User: The target is an acyl carrier protein from a Rhodospirillaceae bacterium, possibly just one domain, and the binder is an 87-residue minibinder.

Target sequence: MMNTVGAILHDVLKIPKAEISLDLSINSIQEWDSLAHLELMMYLEEAYSLVIDEDSIIECGSAAGLCEKLNLPL

Starting binder: QLFFFDGFISVLKHMPPSPELIRSLLSALQQFNSLPHHSREEKKRLFFEIYRILKRNRTFFRKLKEERKRIRKEKKKKKKKKKKKKN

Computed backbone of the complex, before any changes:
């Protein structure tokens, strides 16, 4: 289990650590496109027991939203 | 803002046909891409529907990710060959 949102984004989506910031969001960088986001959602459901629905799938579309939904630091 | 699937349809067209699954996925993606900006709630519902389809079809989803990786690798090779010819 990864302890920061930055680690999750780096390990699951292969986003370079230098690109990780609270302003990072889906479609703002090549590594985080819509297909990658769906991969991320499946990971979060399995690893963090996050409930994925119409609202949470959108709310997790940014680093800041992930921090809030997972209650984890960047 | 809203999630975009601009490259996703292209990747699907490169995969071997699975008529039922491919048709359902293409239909949902085409509806998503054709919706106007003010239809944010409908786009959310369709995005979640695409998630559910792929979650139910994990083997297909894995193959889809592999095909996207293959397409990106081929684009990098073509760029490198163009640079060598110009030099």
């Amino acid at each position: 289990m990864m302890n920061t949102v930055g680690a999750i984004l780096h390990d699951v989506l292969k986003i370079p650590k230098a690109e990780i910031s609270l302003d990072l969001s889906i479609n703002s960088i090549q590594e985080w496109d819509s297909l990658a986001h769906l991969e991320l959602m499946m990971y979060l459901e399995e690893a963090y027991s996050l409930v994925i629905d119409e609202d949470s799938i959108i709310e997790c579309g940014s680093a800041a939203g992930l921090c809030e939904k997972l209650n984890l630091p960047l | 803002q809203l999630f975009f699937f601009d490259g996703f349809i292209s990747v699907l067209k490169h995969m071997p046909p699975s008529p039922e699954l491919i048709r359902s996925l293409l239909s949902a993606l085409q509806q998503f891409n054709s919706l106007p900006h003010h239809s944010r709630e409908e786009k959310k519902r369709l995005f979640f529907e695409i998630y559910r389809i792929l979650k139910r079809n994990r083997t297909f989803f894995r193959k889809l990710k592999e095909e996207r990786k293959r397409i990106r690798k081929e684009k990098k090779k073509k760029k490198k060959k163009k640079k060598k010819k110009k030099n």

What is the site like?

Expert: It is a largely helical surface where the target's hydrophobic L35, L38, M41, M42, I52, I57 and I58 lie among the acidic D33, E39, E45, D53, E54 and D55. The binder meets it mainly with helices 3 and 4 and its N-terminal segment. All structures here are computer models, and the effects on binding are predicted by scoring their interfaces, not measured.

User: Each step is compared with the parent sequence, the best design so far. What do the binder mutations F3->L and K55->A do?

Expert: They are expected to leave affinity about the same, so the parent sequence stays. F3 rests against the target's I58, whereas leucine finds no lasting contact. K55 forms a salt bridge with the target's E45, whereas alanine only grazes the target's M42. Neither original contact seems essential.

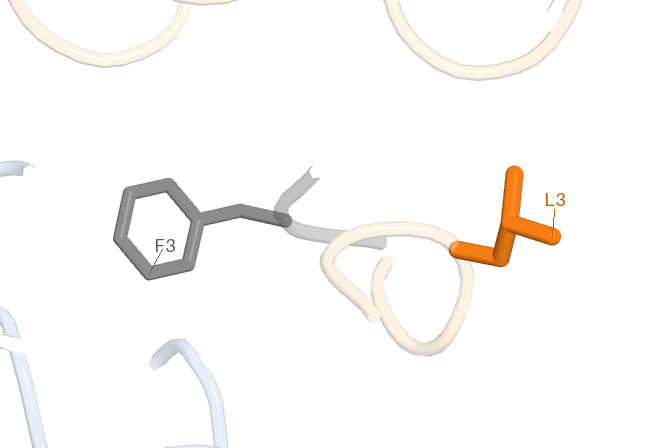
F3->L with the old binder laid onto the new pose and no target residue near enough to draw; close-ups show old side chains in gray, new ones in orange and target residues in blue. Dashes in these pictures mark polar contacts in a single prediction; the text follows the consensus of the predictions, so the two can differ.

User: What about H37->M in the binder?

Expert: The variant is comparable by the score and is not kept. Neither side chain at this loop position engages the target consistently. Elsewhere, the binder's F3 and F61 lose touch with the target's I58 and L35, respectively, at no apparent cost.

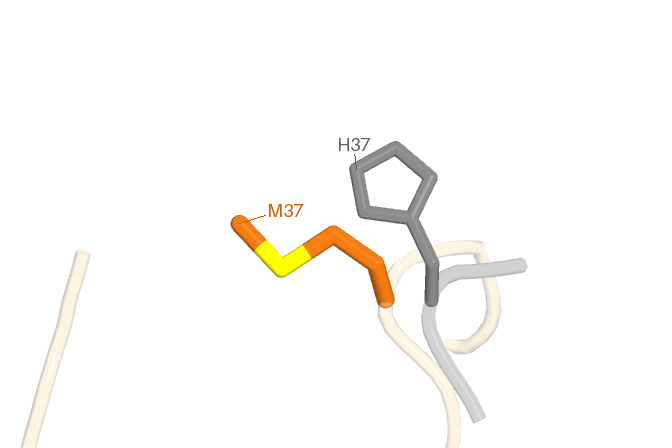
H37->M, with no target residue close enough to show.

User: How do K44->Y and L54->R fare together?

Expert: They give a far poorer predicted binder, which is discarded. In the parent sequence, K44 pairs with the target's D55 and lies against its I58, while L54 skims the target's L35, L38 and M42. The variant cannot be placed reliably, so its contacts are unknown. Removing a salt bridge or putting a charge beside hydrophobic residues could each be responsible.

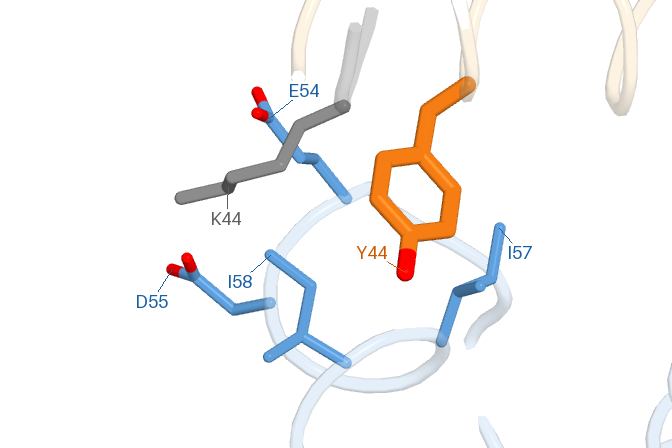
K44->Y beside the target's E54, D55, I57 and I58.

User: What happens with K65->L?

Expert: This mutation is expected to enhance affinity, and the variant becomes the parent sequence. The lysine in helix 4 both leans on the target's E39 and forms a salt bridge with it; leucine keeps only the packing. Elsewhere, the binder's F8, V11 and F47 gain contacts with the target's L38, L35 and I26, respectively, while F61 loses the target's L35. Leucine suits helices and may help seat the binder on the hydrophobic surface, outweighing the lost charge pair.

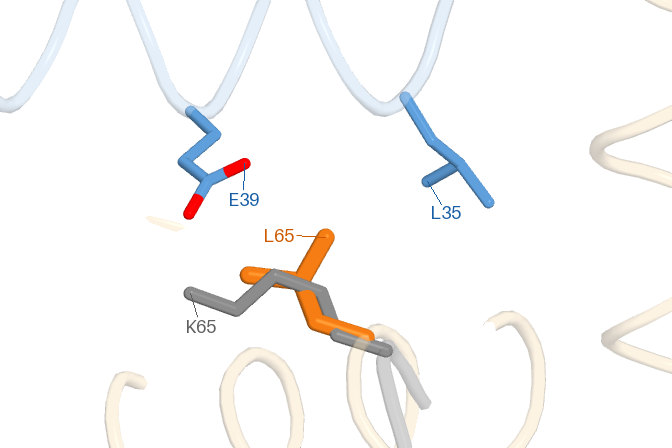
K65->L with the target's L35 and E39.

User: And Y51->E with L65->D?

Expert: That design is far inferior by the score and is dropped. In the parent sequence, Y51 nestles among the target's L38, M41, M42, I52 and I57 and hydrogen-bonds to its E45, while L65 touches its E39. The variant has no trustworthy pose. Plausibly, glutamate suits the hydrophobic patch badly and aspartate repels the target's E39, but their effects cannot be separated.

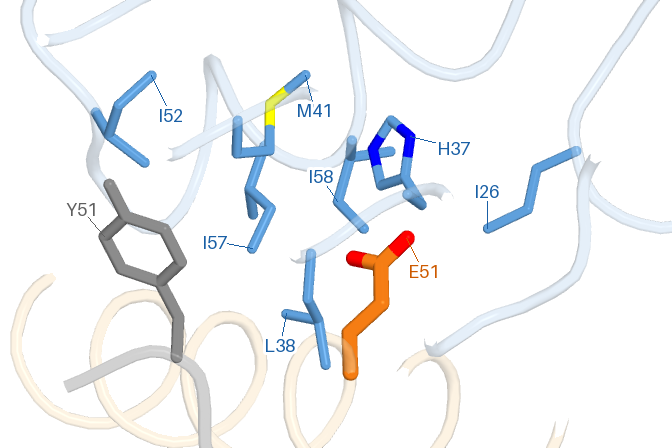
Y51->E laid onto the earlier design's pose, with the target's I26, H37, L38, M41, I52, I57 and I58.

User: What comes of L2->M and L65->P?

Expert: The result is expected to be a weaker binder, so the parent sequence stands. Methionine keeps L2's contact with the target's I26 and adds a backbone hydrogen bond to its N27. Proline still touches the target's E39, but the binder's F8 and V11 come away from the target's L38 and L35, although F5 picks up that L38. Proline may distort helix 4, though this step does not isolate it.

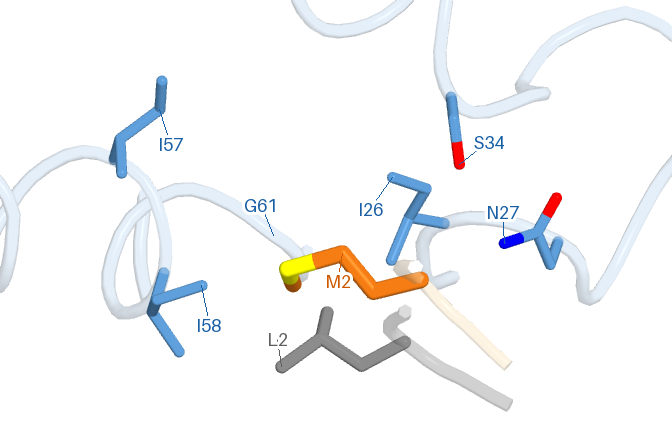
L2->M near the target's I26, N27, S34, I57, I58 and G61.

User: How about Q1->W with F48->R?

Expert: The pair is expected to reduce affinity greatly and is not retained. Tryptophan trades Q1's backbone hydrogen bond to the target's N27 for contact with its I26 and I58. F48 lies against the target's I52, D53 and E54, but arginine only brushes the two acidic residues. The binder's K44 also loses its salt bridge to the target's D55. Arginine's matching charge may be a poor substitute for the ring's fit, though either mutation could contribute.

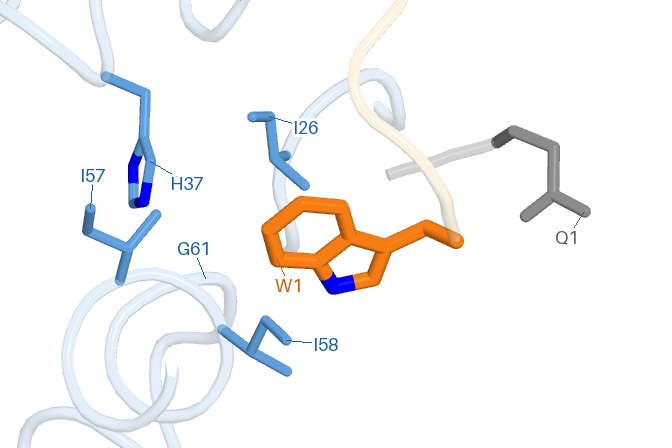
Q1->W with the old binder laid onto the new pose, showing the target's I26, H37, I57, I58 and G61.

User: What do F5->M and K69->R do?

Expert: They make an about equally good predicted binder, and the parent sequence is unchanged. Methionine touches the target's S34 as phenylalanine does, and neither residue at binder position 69 holds a contact. The binder's Y51 gains a hydrogen bond to the backbone of the target's M41, while R72 loses its salt bridge to the target's D33. Such shifts may offset each other.

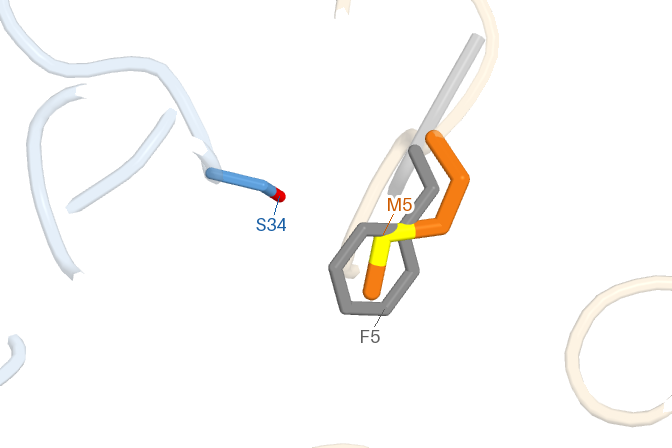
F5->M next to the target's S34.

User: What is the effect of F4->Y and R72->F?

Expert: Little change in affinity is expected, and neither mutation is carried forward. F4 touches the target's N27 in the parent sequence, while tyrosine makes a backbone hydrogen bond to its S34. Phenylalanine at binder position 72 stays against the target's Q30 but gives up arginine's hydrogen bond to that residue's backbone and its salt bridge with the target's D33. These peripheral polar links seem dispensable, unless the tyrosine compensates.

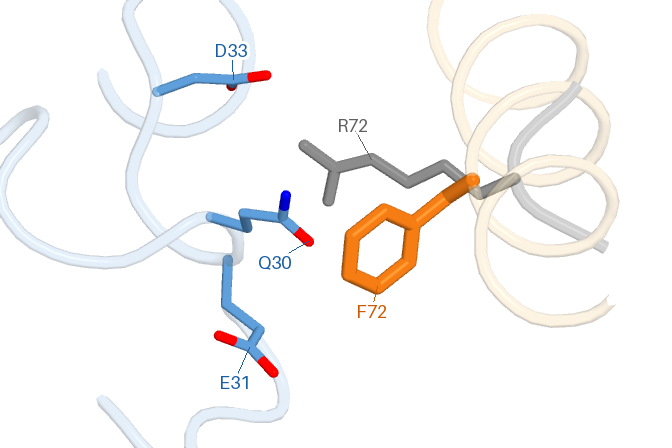
R72->F with the target's Q30, E31 and D33.

User: And Y51->S together with R58->Y?

Expert: This is expected to be a much weaker binder and is set aside. Serine scarcely reaches the hydrophobic target residues that Y51 covers, and the hydrogen bond to the target's E45 disappears. R58 lies along the target's M42 and pairs with its E46, but tyrosine there sustains no contact. Both variants that replace Y51 do badly, which suggests its ring matters, although each carries a second mutation.

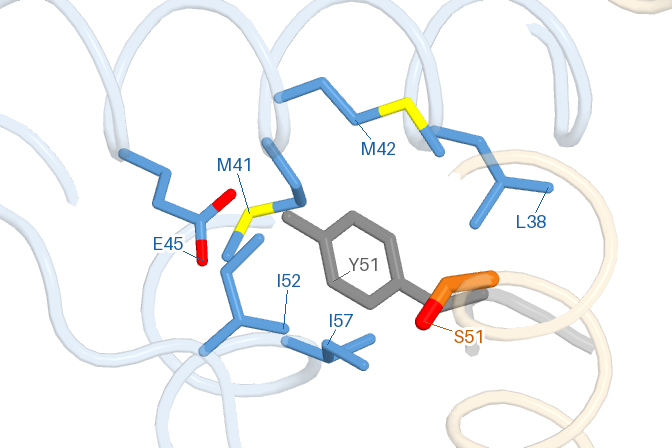
Y51->S among the target's L38, M41, M42, E45, I52 and I57.

User: What about R45->K?

Expert: By the score, the variant is level with the parent sequence, which stays. Lysine rests against the target's E54 just as arginine does. Either long, positive side chain appears to suit this acidic edge.

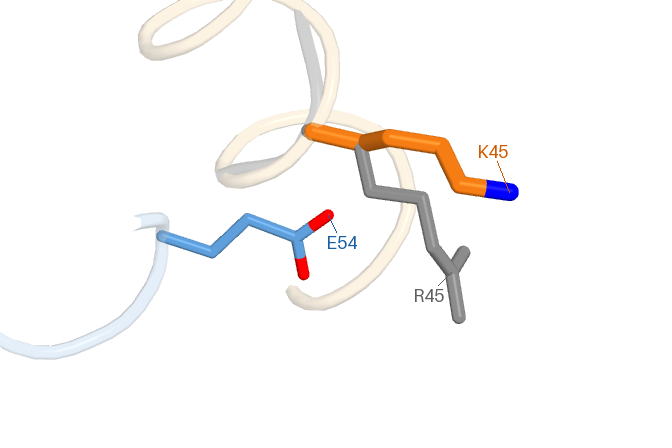
R45->K alongside the target's E54.

User: What does F48->N do?

Expert: It yields a much poorer predicted binder and is rejected. The ring spans the target's I52, D53 and E54, whereas asparagine makes only glancing contact with I52 and E54. The binder's R45 also loses the target's E54, and L2 and F47 lose the target's I26. This single mutation shows that position 48 matters in the models. Together with the arginine variant, it suggests a need for a broad, nonpolar side chain.

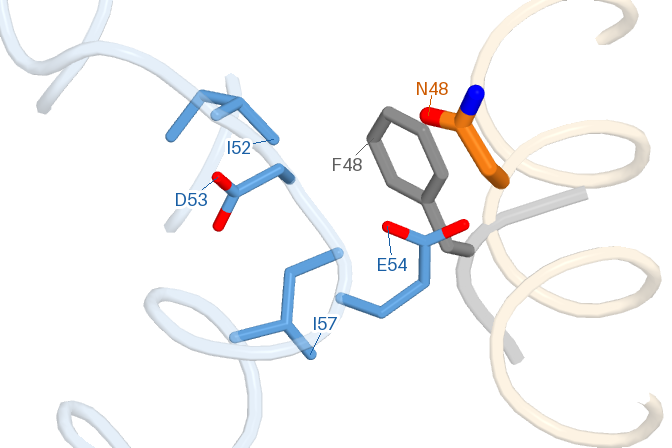
F48->N with the target's I52, D53, E54 and I57.

User: How does L2->S fare?

Expert: It is expected to bind about as strongly as the parent sequence and is not adopted. Serine loses leucine's contact with the target's I26, but the binder's F4 takes that contact up. This tolerance makes proline the likelier cause of the earlier decline with L2->M and L65->P.

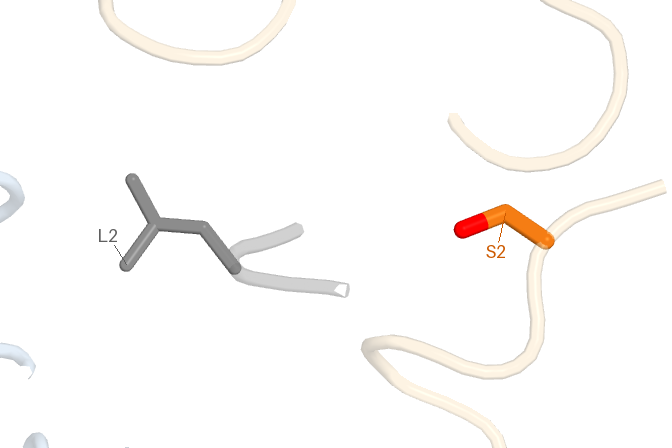
L2->S with the old binder laid onto the new pose and no target residue near enough to draw.

User: What about the binder mutations F3->M and H38->G?

Expert: The variant is superior by the score and takes over as the parent sequence, retaining L65. Methionine gives up F3's contact with the target's I58, and binder position 38 has no persistent contact before or after. The binder's K55 now lies against the target's E45 as well as pairing with it, while Q1, L2 and R68 each lose an interaction. The contacts do not explain the gain, and neither mutation can be credited alone.

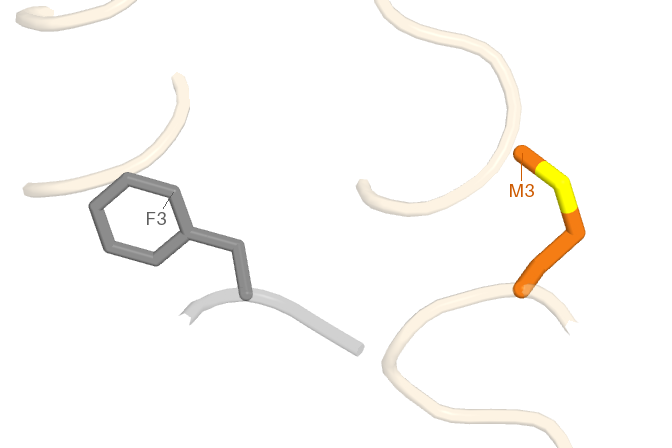
F3->M with the old binder laid onto the new pose and no target residue within drawing range.

User: What does the binder's H37->M do on this parent sequence?

Expert: Affinity is again expected to stay much the same, so histidine remains. As before, neither side chain forms a stable contact with the target.

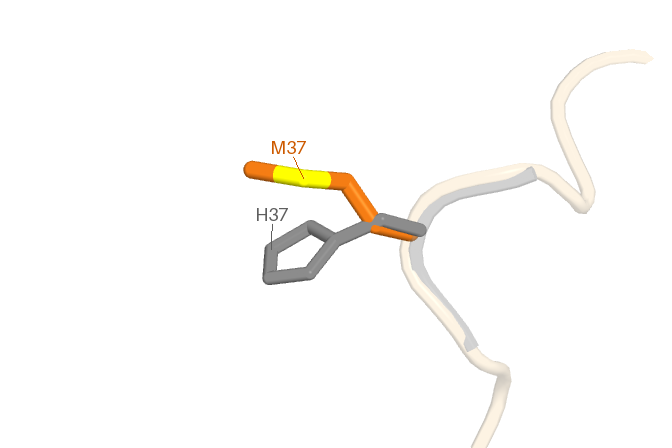
H37->M, with no target residue near enough to appear.

User: And K44->A with F47->L?

Expert: These mutations are expected to reduce affinity and are left out. Alanine still touches the target's E54 and I58 but loses lysine's contact and salt bridge with its D55. Leucine keeps the target's L38 and I57 but misses its H37 and I58, which phenylalanine reaches. The binder's R68 and R72 also lose their salt bridges to the target's D33. Reduced coverage and charge pairing probably both play a part.

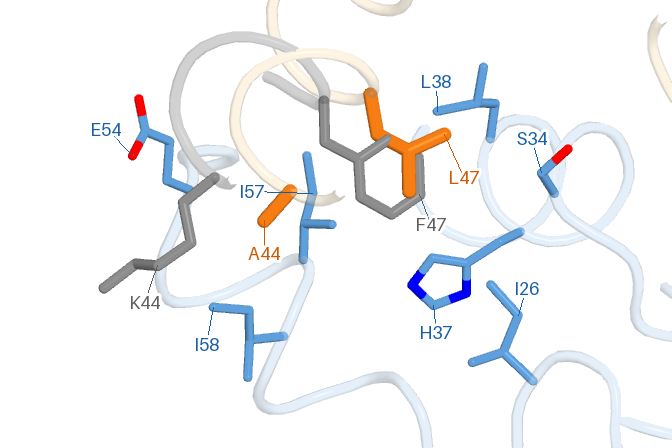
F47->L and K44->A with the target's I26, S34, H37, L38, E54, I57 and I58.

User: What happens with K79->E?

Expert: The variant is neither a better nor a poorer predicted binder, so the parent sequence holds. Neither side chain at this spot in helix 4 maintains contact with the target, which may be why reversing the charge matters so little.

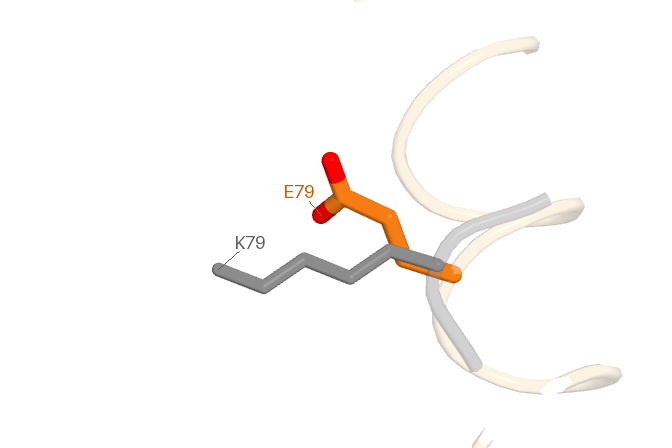
K79->E, with no target residue close enough to draw.

User: Which design is best overall, and what does this target want?

Expert: The best carries K65->L, F3->M and H38->G. It is a far better predicted binder than the starting design, and its interface is modelled with confidence.

Final binder: QLMFFDGFISVLKHMPPSPELIRSLLSALQQFNSLPHGSREEKKRLFFEIYRILKRNRTFFRKLLEERKRIRKEKKKKKKKKKKKKN

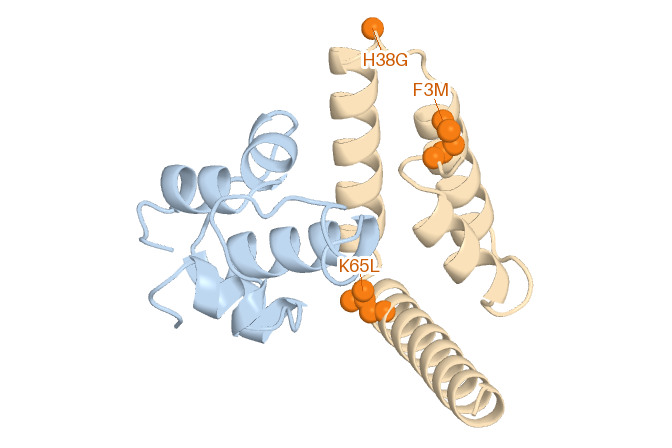
The whole final complex, with the target in pale blue, the binder in pale orange and side chains that differ from the start as orange spheres.

The predictions favor an aromatic core on the binder's helix 3: F47 against the target's H37, L38, I57 and I58; F48 across its I52, D53 and E54; and Y51 in the patch around its M41 and M42, hydrogen-bonded to its E45. The evidence is cleanest for F48, since the other two change only in pairs.

The binder's F8, V11, L54, F61 and L64 extend the hydrophobic cover over the target's L35 and L38. At binder position 65, leucine is preferred to lysine, even beside the target's E39.

Around the rim, the models place the binder's positive K44, K55, R58 and R68 opposite the target's D55, E45, E46 and D33, respectively. Not every salt bridge seems necessary: K55 and R72 appear replaceable, while both variants lacking K44 fare worse.

The predictions disfavor small or charged replacements for the aromatic core, most clearly at binder position 48. With less certainty, they also argue against arginine at binder position 54 and aspartate or proline at 65.